The surface this binder covers is a mostly helical stretch of GrpE from Actinomycetes, where leucines, valines and isoleucines lie among charged side chains, next to a loop bearing an aspartate. The binder is a 64-residue minibinder with two helices.

Target sequence: MTEDRSTPDDAQRPEGEPTFSFTDKRKVNPEDGSVRPTGATPAAEGQGASEPVDPIDAEAAKLFEQAAEGGDDSAPADAGRVAELEGKVTELTEQLKRDQAEYVNSRRRIEAAAEVSKEAAIAGVLASLIGVLDDVELGRQHGDIAEGTPFHSIAQKLEEVLGSHGLKRFGAVGEEFDPNLHEALMHEDAEDVETPTISLVMQPGYAMNDRILRPARVGTRGPA

Starting binder: MEMLIIQLRMLIRLILQLFREYREAKAKGESEGTLKWYEDQFIETLKKIVVVLDALIRAIANMN

Predicted structure:
Amino acid sequence: MTEDRSTPDDAQRPEGEPTFSFTDKRKVNPEDGSVRPTGATPAAEGQGASEPVDPIDAEAAKLFEQAAEGGDDSAPADAGRVAELEGKVTELTEQLKRDQAEYVNSRRRIEAAAEVSKEAAIAGVLASLIGVLDDVELGRQHGDIAEGTPFHSIAQKLEEVLGSHGLKRFGAVGEEFDPNLHEALMHEDAEDVETPTISLVMQPGYAMNDRILRPARVGTRGPA
Amino acid sequence: MEMLIIQLRMLIRLILQLFREYREAKAKGESEGTLKWYEDQFIETLKKIVVVLDALIRAIANMN
Repeated sequence: MTEDRSTPDDAQRPEGEPTFSFTDKRKVNPEDGSVRPTGATPAAEGQGASEPVDPIDAEAAKLFEQAAEGGDDSAPADAGRVAELEGKVTELTEQLKRDQAEYVNSRRRIEAAAEVSKEAAIAGVLASLIGVLDDVELGRQHGDIAEGTPFHSIAQKLEEVLGSHGLKRFGAVGEEFDPNLHEALMHEDAEDVETPTISLVMQPGYAMNDRILRPARVGTRGPA
Repeated sequence: MEMLIIQLRMLIRLILQLFREYREAKAKGESEGTLKWYEDQFIETLKKIVVVLDALIRAIANMN
């Protein structure tokens, strides 16, 4: 009777479990008795699919199992413990409801901010191309980009693609001056016009939908 | 996403520089062959800008 705990008998198949305790060590101690290992959880009914278990449903099922078990010990001291556990279940349930509402509200705020950020990023991309559009327009005005060339056609395609993403040019002669859209670099007094009106366009403005990427720089005529 | 932004910025710098060089070459009276070369570079660069722009905007729209 030497060392009967010798290694060989454990090396083969000690506990019948797999080679890994891949059970992810929740540090749940079964000898604790207060935690039941996975007795069949009926929480998987909502899907019709075999696999997804909503974590909230699984947690609710655990709470109901714990409450049911806690109600069995029929001594008077156990009646006090049952009432305490029922109060705890009520408290945790109310906290879960509050936490869920807070999560939904937080998610809504994050999603709304993400949409605004996407629009700002697209606007930044469009704004970075305004200089190219300015150079194309300058080349047209000086005759460097002749109509009927592939150069002119590709430049026009660039403008069409930008327009399909919401880019719009504004600030044309005859438009009413609007300080939210236009920057007046000069003004001519004219009594025949009741409101300041664009008479010269030095540089067009660009917008993406309602976002102003660049104001138009213009000359106006109208009352002083 | 950042690679598309970097590519677009490089293409924008390139097209702006090509435009300046084309105008200088035209003002100096450079050959028709030289001017044609610049026009071809404009076309090629603009095609790349359109591709990268479209890919970048789609990538932004698909962010979650």

All structures and outcomes here are computed, and none has been tested at the bench. Each mutant is built on and compared with the baseline, the best design so far. Residues numbered above 100 belong to the target, and the others to the binder.

After L46→A, is the binder predicted to hold the target more or less avidly?

Result: More avidly, it seems, and this mutant becomes the baseline. On the binder's second helix, leucine rests against target F151 and I154, whereas alanine only grazes I154 and L158. Elsewhere, binder L8 reaches target V125, and Y22 moves from D144 to F151. The smaller side chain may let the helices settle differently in this design.

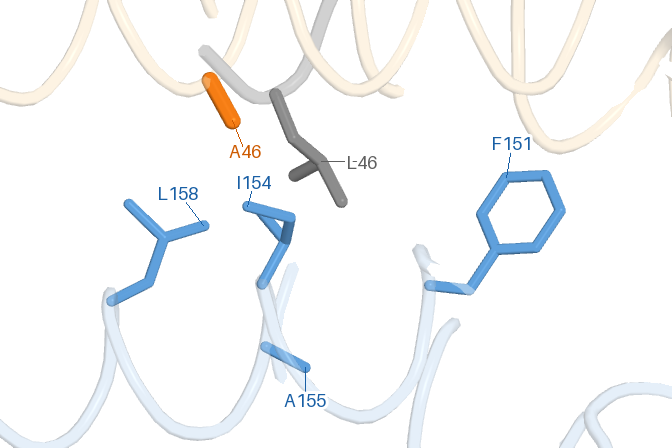
L46→A, with the old side chain in gray, the new one in orange, and target F151, I154, A155 and L158 in blue. Here and below, any dashes link polar atoms that lie close in one sampled model; the text goes by what most predictions agree on, which may be fewer bonds.

Would the E39→M mutant be preferred over the baseline for engaging the target?

Result: No, the baseline is predicted to bind far better. Glutamate on the second helix lies against target P150 and F151, and with methionine the binder cannot be placed reliably. Methionine would seem to suit such nonpolar neighbors, so the contacts do not explain the loss.

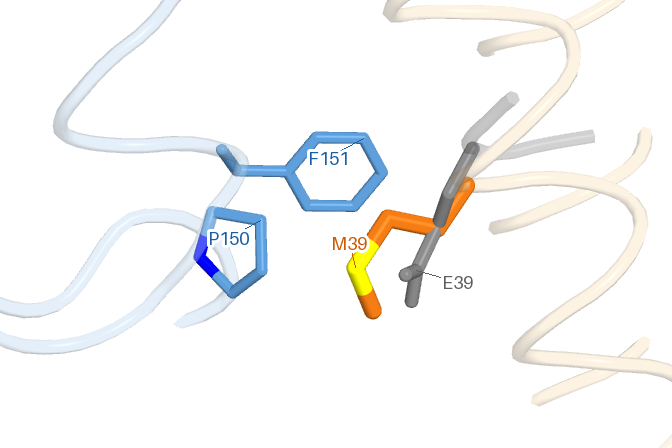
E39→M beside target P150 and F151.

Can we make I43→M without expecting to lose binding?

Result: Yes, predicted binding holds steady, though without a gain the baseline stays. Both side chains reach from the second helix to target P150 and I154, so one hydrophobic residue apparently stands in for the other.

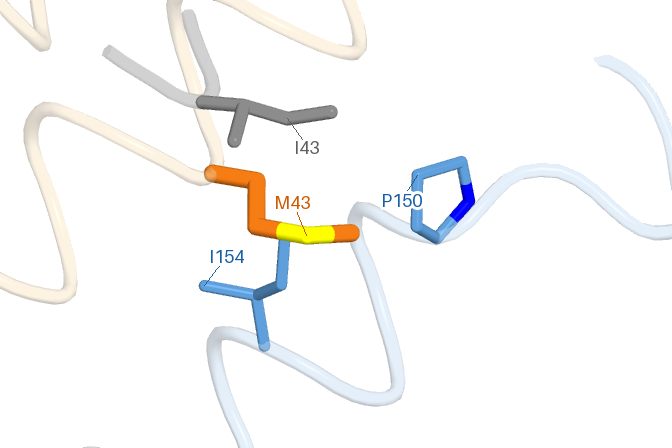
I43→M beside target P150 and I154.

Is F19→Y likely to strengthen modelled binding?

Result: No, it is predicted to weaken it greatly. Binder F19, on the first helix, nestles against target D135, V136, I145 and F151, and the mutant has no dependable bound arrangement. Tyrosine adds only a hydroxyl, which may be hard to fit or costly to bury there.

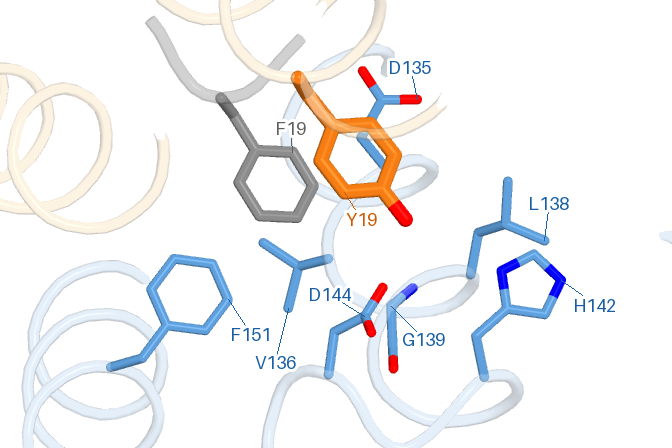
F19→Y with target residues including D135, V136, L138 and F151.

Should we expect the F19→N mutant to bind more weakly than the baseline, or more strongly?

Result: Far more weakly, by the prediction, which leaves its position on the target uncertain. Asparagine is short and polar, and probably cannot replace the ring's broad contact with target V136, I145 and F151.

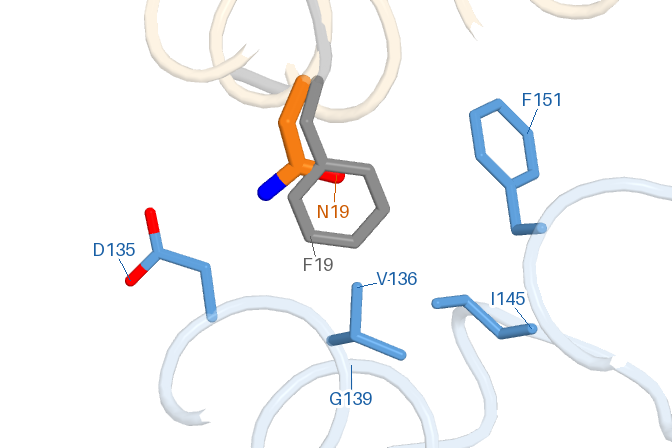
F19→N, with the mutant laid onto the earlier design's pose, near target D135, V136, I145 and F151.

Does F19→K disrupt the binder's modelled association with the target?

Result: Yes, predicted association is severely disrupted. Lysine could in principle pair with target D135, but no trustworthy complex emerges. A likely reason is that it trades a flat ring for a flexible, charged chain among largely nonpolar neighbors.

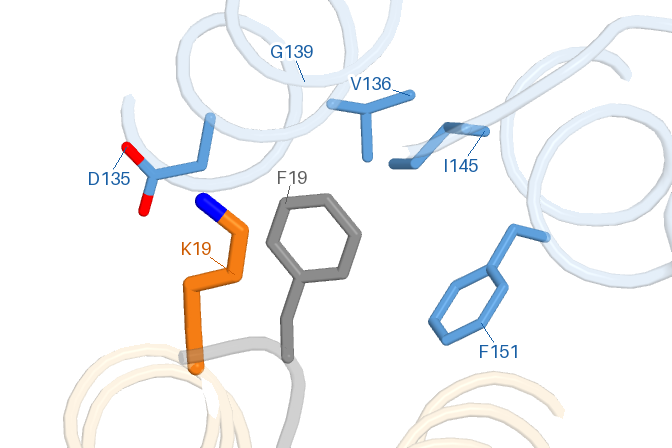
F19→K near target D135, V136, I145 and F151.

After I5→F + I43→T, is binding computed to be more or less avid?

Result: More avid, in the model, and both changes enter the baseline. On the first helix, I5 only brushes target A121, while phenylalanine sits against V125, which binder L8 no longer touches. Threonine at 43 keeps target I154 but gives up P150. The larger ring may cover the hydrophobic surface better, but neither change is tested alone, so neither can take the credit.

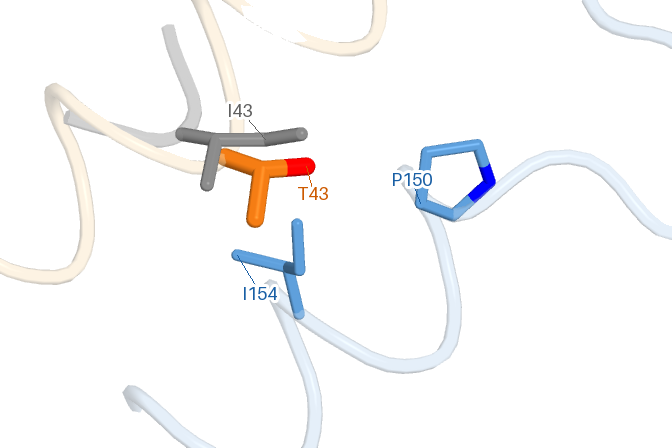
I43→T beside target P150 and I154.

Would L53→A be preferred over this baseline?

Result: Yes, it is predicted to bind better, and it is carried forward. Leucine on the second helix meets target V125 and L129, while alanine scarcely reaches L129. Meanwhile binder I12 gains target V132 and K26 forms a salt bridge with D144, although L16, F19 and R23 give up contacts. Less bulk may allow a better fit overall.

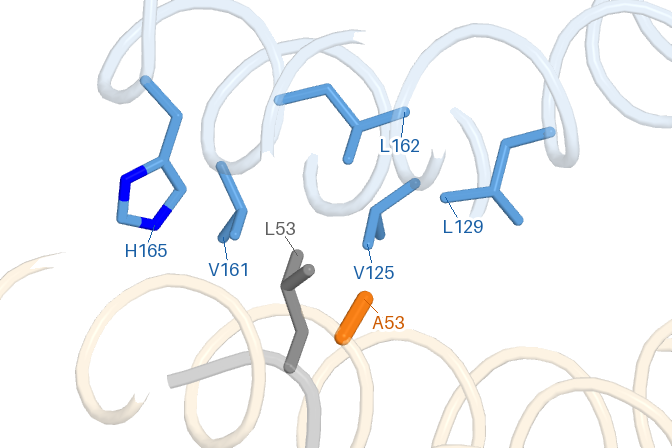
L53→A among target V125, L129, V161, L162 and H165.

Can we make E39→M on the present baseline without expecting to lose binding?

Result: Yes, binding is predicted to improve, and methionine joins the baseline. Here E39 has no consistent partner, whereas methionine lies against target F151, a good match for its nonpolar chain. The same change was very damaging before positions 5, 43 and 53 were altered, so its value evidently depends on the rest of the binder.

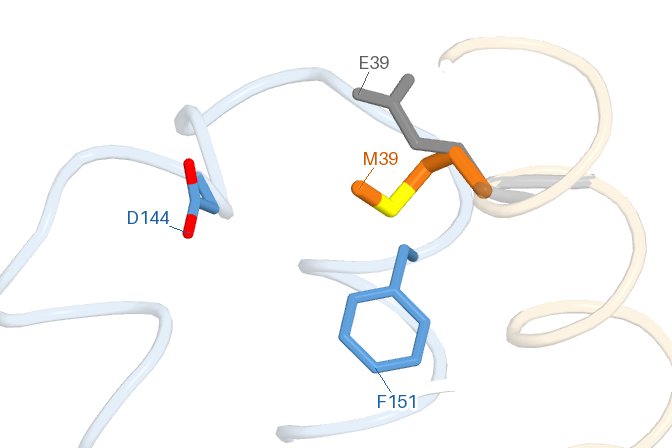
E39→M, with the old binder laid onto the new pose, near target D144 and F151.

Is A46→L likely to strengthen computed binding?

Result: No, it is predicted to be neutral, and alanine stays. The restored leucine touches target F151 and A155 as well as I154, yet the added contact brings no benefit. Alanine's earlier advantage therefore seems specific to that earlier design.

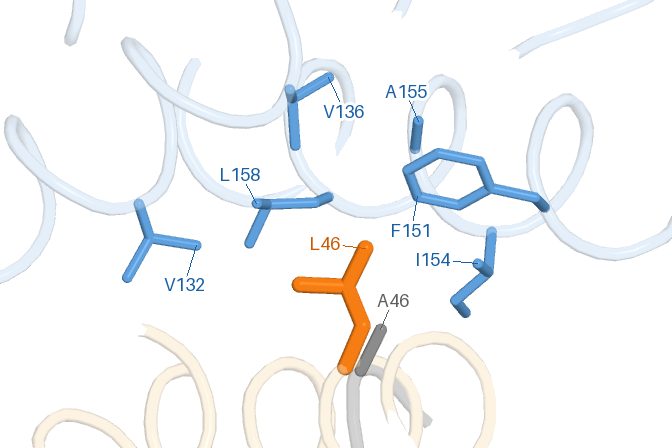
A46→L with target residues including F151, I154, A155 and L158.

Would we expect the D54→W mutant to be a weaker binder than the baseline, or a stronger one?

Result: Much weaker, the prediction says. Aspartate on the second helix touches target V161 and forms a hydrogen bond with H165, while the mutant finds no convincing placement. Losing that bond, adding a bulky ring, or both could be responsible.

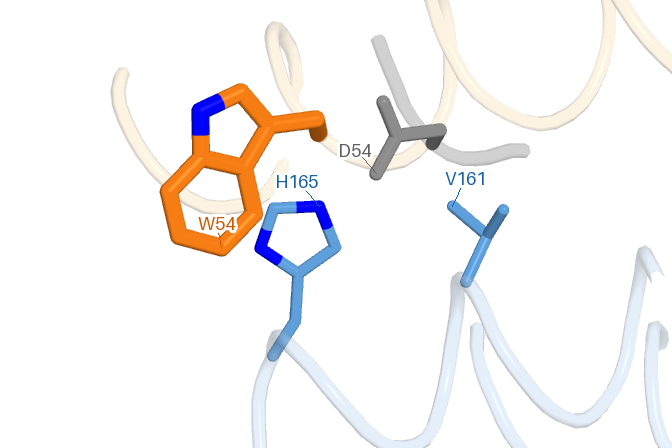
D54→W beside target V161 and H165.

Does M63→S disrupt the predicted association?

Result: No, modelled association is essentially unaffected, and the baseline stands. In the binder's terminal loop, methionine leans on target K118 and also hydrogen-bonds to it through the backbone. Serine keeps only the backbone bond, which suggests that the side chain contributes little.

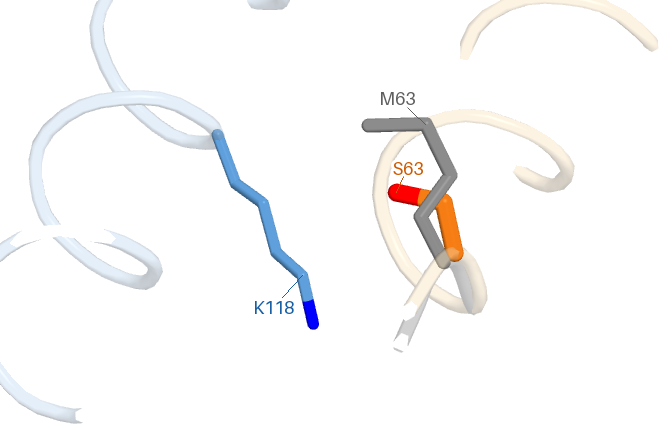
M63→S, with the old binder laid onto the new pose, beside target K118.

After T43→S + I60→A, is the binder expected to bind more or less avidly?

Result: Far less avidly, according to the model, which cannot settle on a bound position. In the baseline, T43 touches target P150, and I60, near the end of the second helix, fits against K118, A121 and I122. Both changes remove nonpolar surface. Shortening I60 is a plausible cause, but the effects cannot be separated.

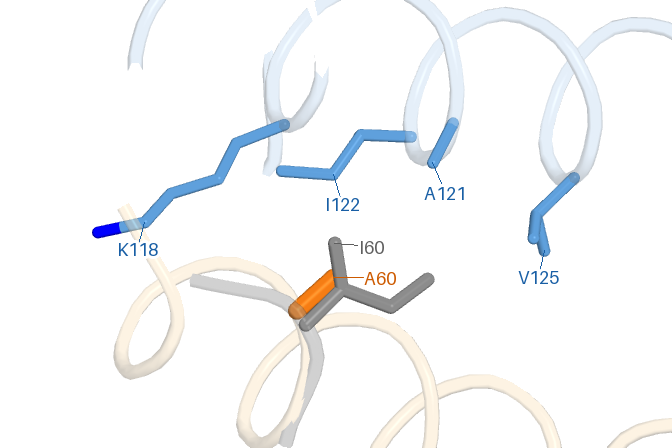
I60→A, with the mutant laid onto the earlier design's pose, near target K118, A121, I122 and V125.

Would the F19→H mutant be favored over the baseline for engaging the target?

Result: No, the baseline has much better predicted binding. Phenylalanine now rests on target D135 and L138, whereas histidine only skims I145 and F151. The binder shifts, F5 leaves target V125, and Y22 loses its hydrogen bond to D144. A smaller, more polar ring apparently cannot do phenylalanine's job.

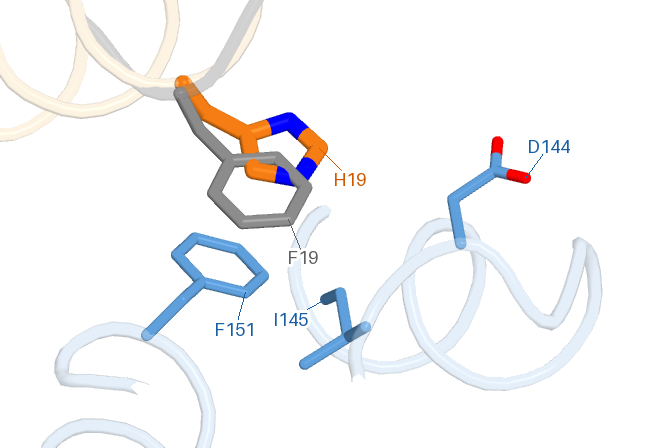
F19→H, with the old binder laid onto the new pose, near target D144, I145 and F151.

Can we make M63→A and expect to keep binding?

Result: Yes, computed binding stays level, and the baseline is unchanged. Like serine, alanine retains the backbone hydrogen bond to target K118, an interaction that needs no particular side chain.

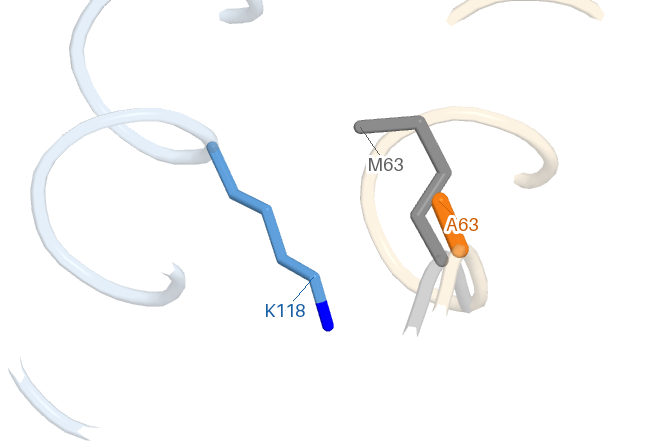
M63→A beside target K118.

Is T43→V + M63→A likely to strengthen predicted binding?

Result: No, the pair is modelled as about neutral and is not kept. Valine adds target F151 and I154 to threonine's contact with P150, and alanine keeps the backbone bond to K118. However, binder I12 loses target V132 and V50 loses I154, which may offset the gain. Since M63→A alone is neutral, valine probably makes little difference too.

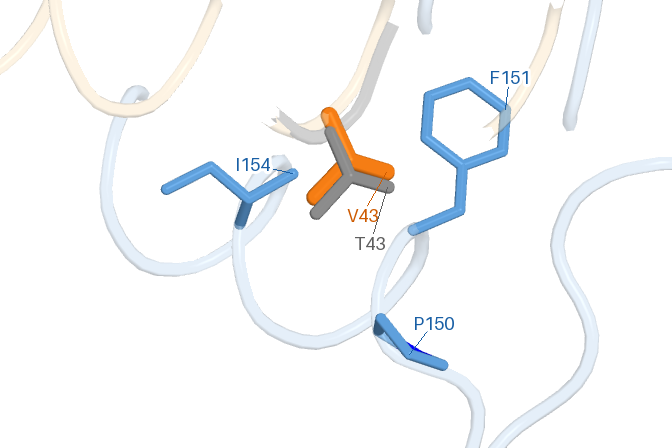
T43→V beside target P150, F151 and I154.

The best design overall carries I5→F + E39→M + I43→T + L46→A + L53→A. It is predicted to bind far better than the start, with a confidently modelled interface.

Final binder: MEMLFIQLRMLIRLILQLFREYREAKAKGESEGTLKWYMDQFTETAKKIVVVADALIRAIANMN

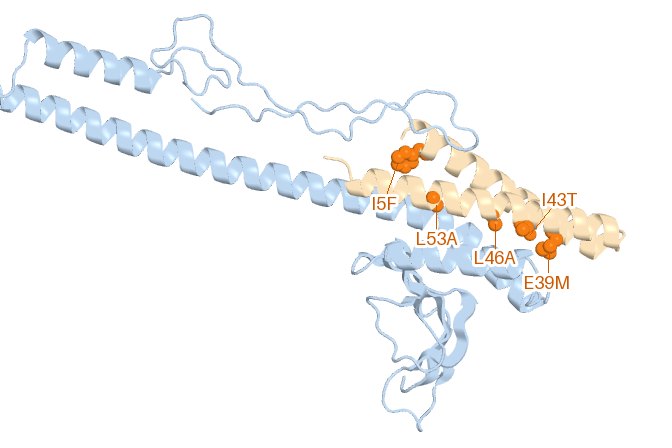
The final complex, with the target in pale blue, the binder in pale orange, and side chains that differ from the start as orange spheres.

What, then, does this target want from a binder? The predictions favor a long hydrophobic face with some polar partners. On the first helix, F5, I12, I15 and L16 cover the target from V125 to V132, while Y22 and K26 engage D144. The clearest preference is for phenylalanine at 19, where tyrosine, asparagine, lysine and histidine all fare far worse.

On the second helix, M39 and F42 meet target F151, V50 lies against I154 and L158, and L56, I57 and I60 cover the region around I122 and V125. The predictions favor a small side chain at 53, while the benefits of alanine at 46 and methionine at 39 depend on the surrounding sequence. Position 43 accepts several medium-sized, uncharged side chains, and position 63 seems to work through its backbone. The predictions argue against a more polar residue at 19, tryptophan in place of the hydrogen-bonding D54, and trimming 43 and 60 together.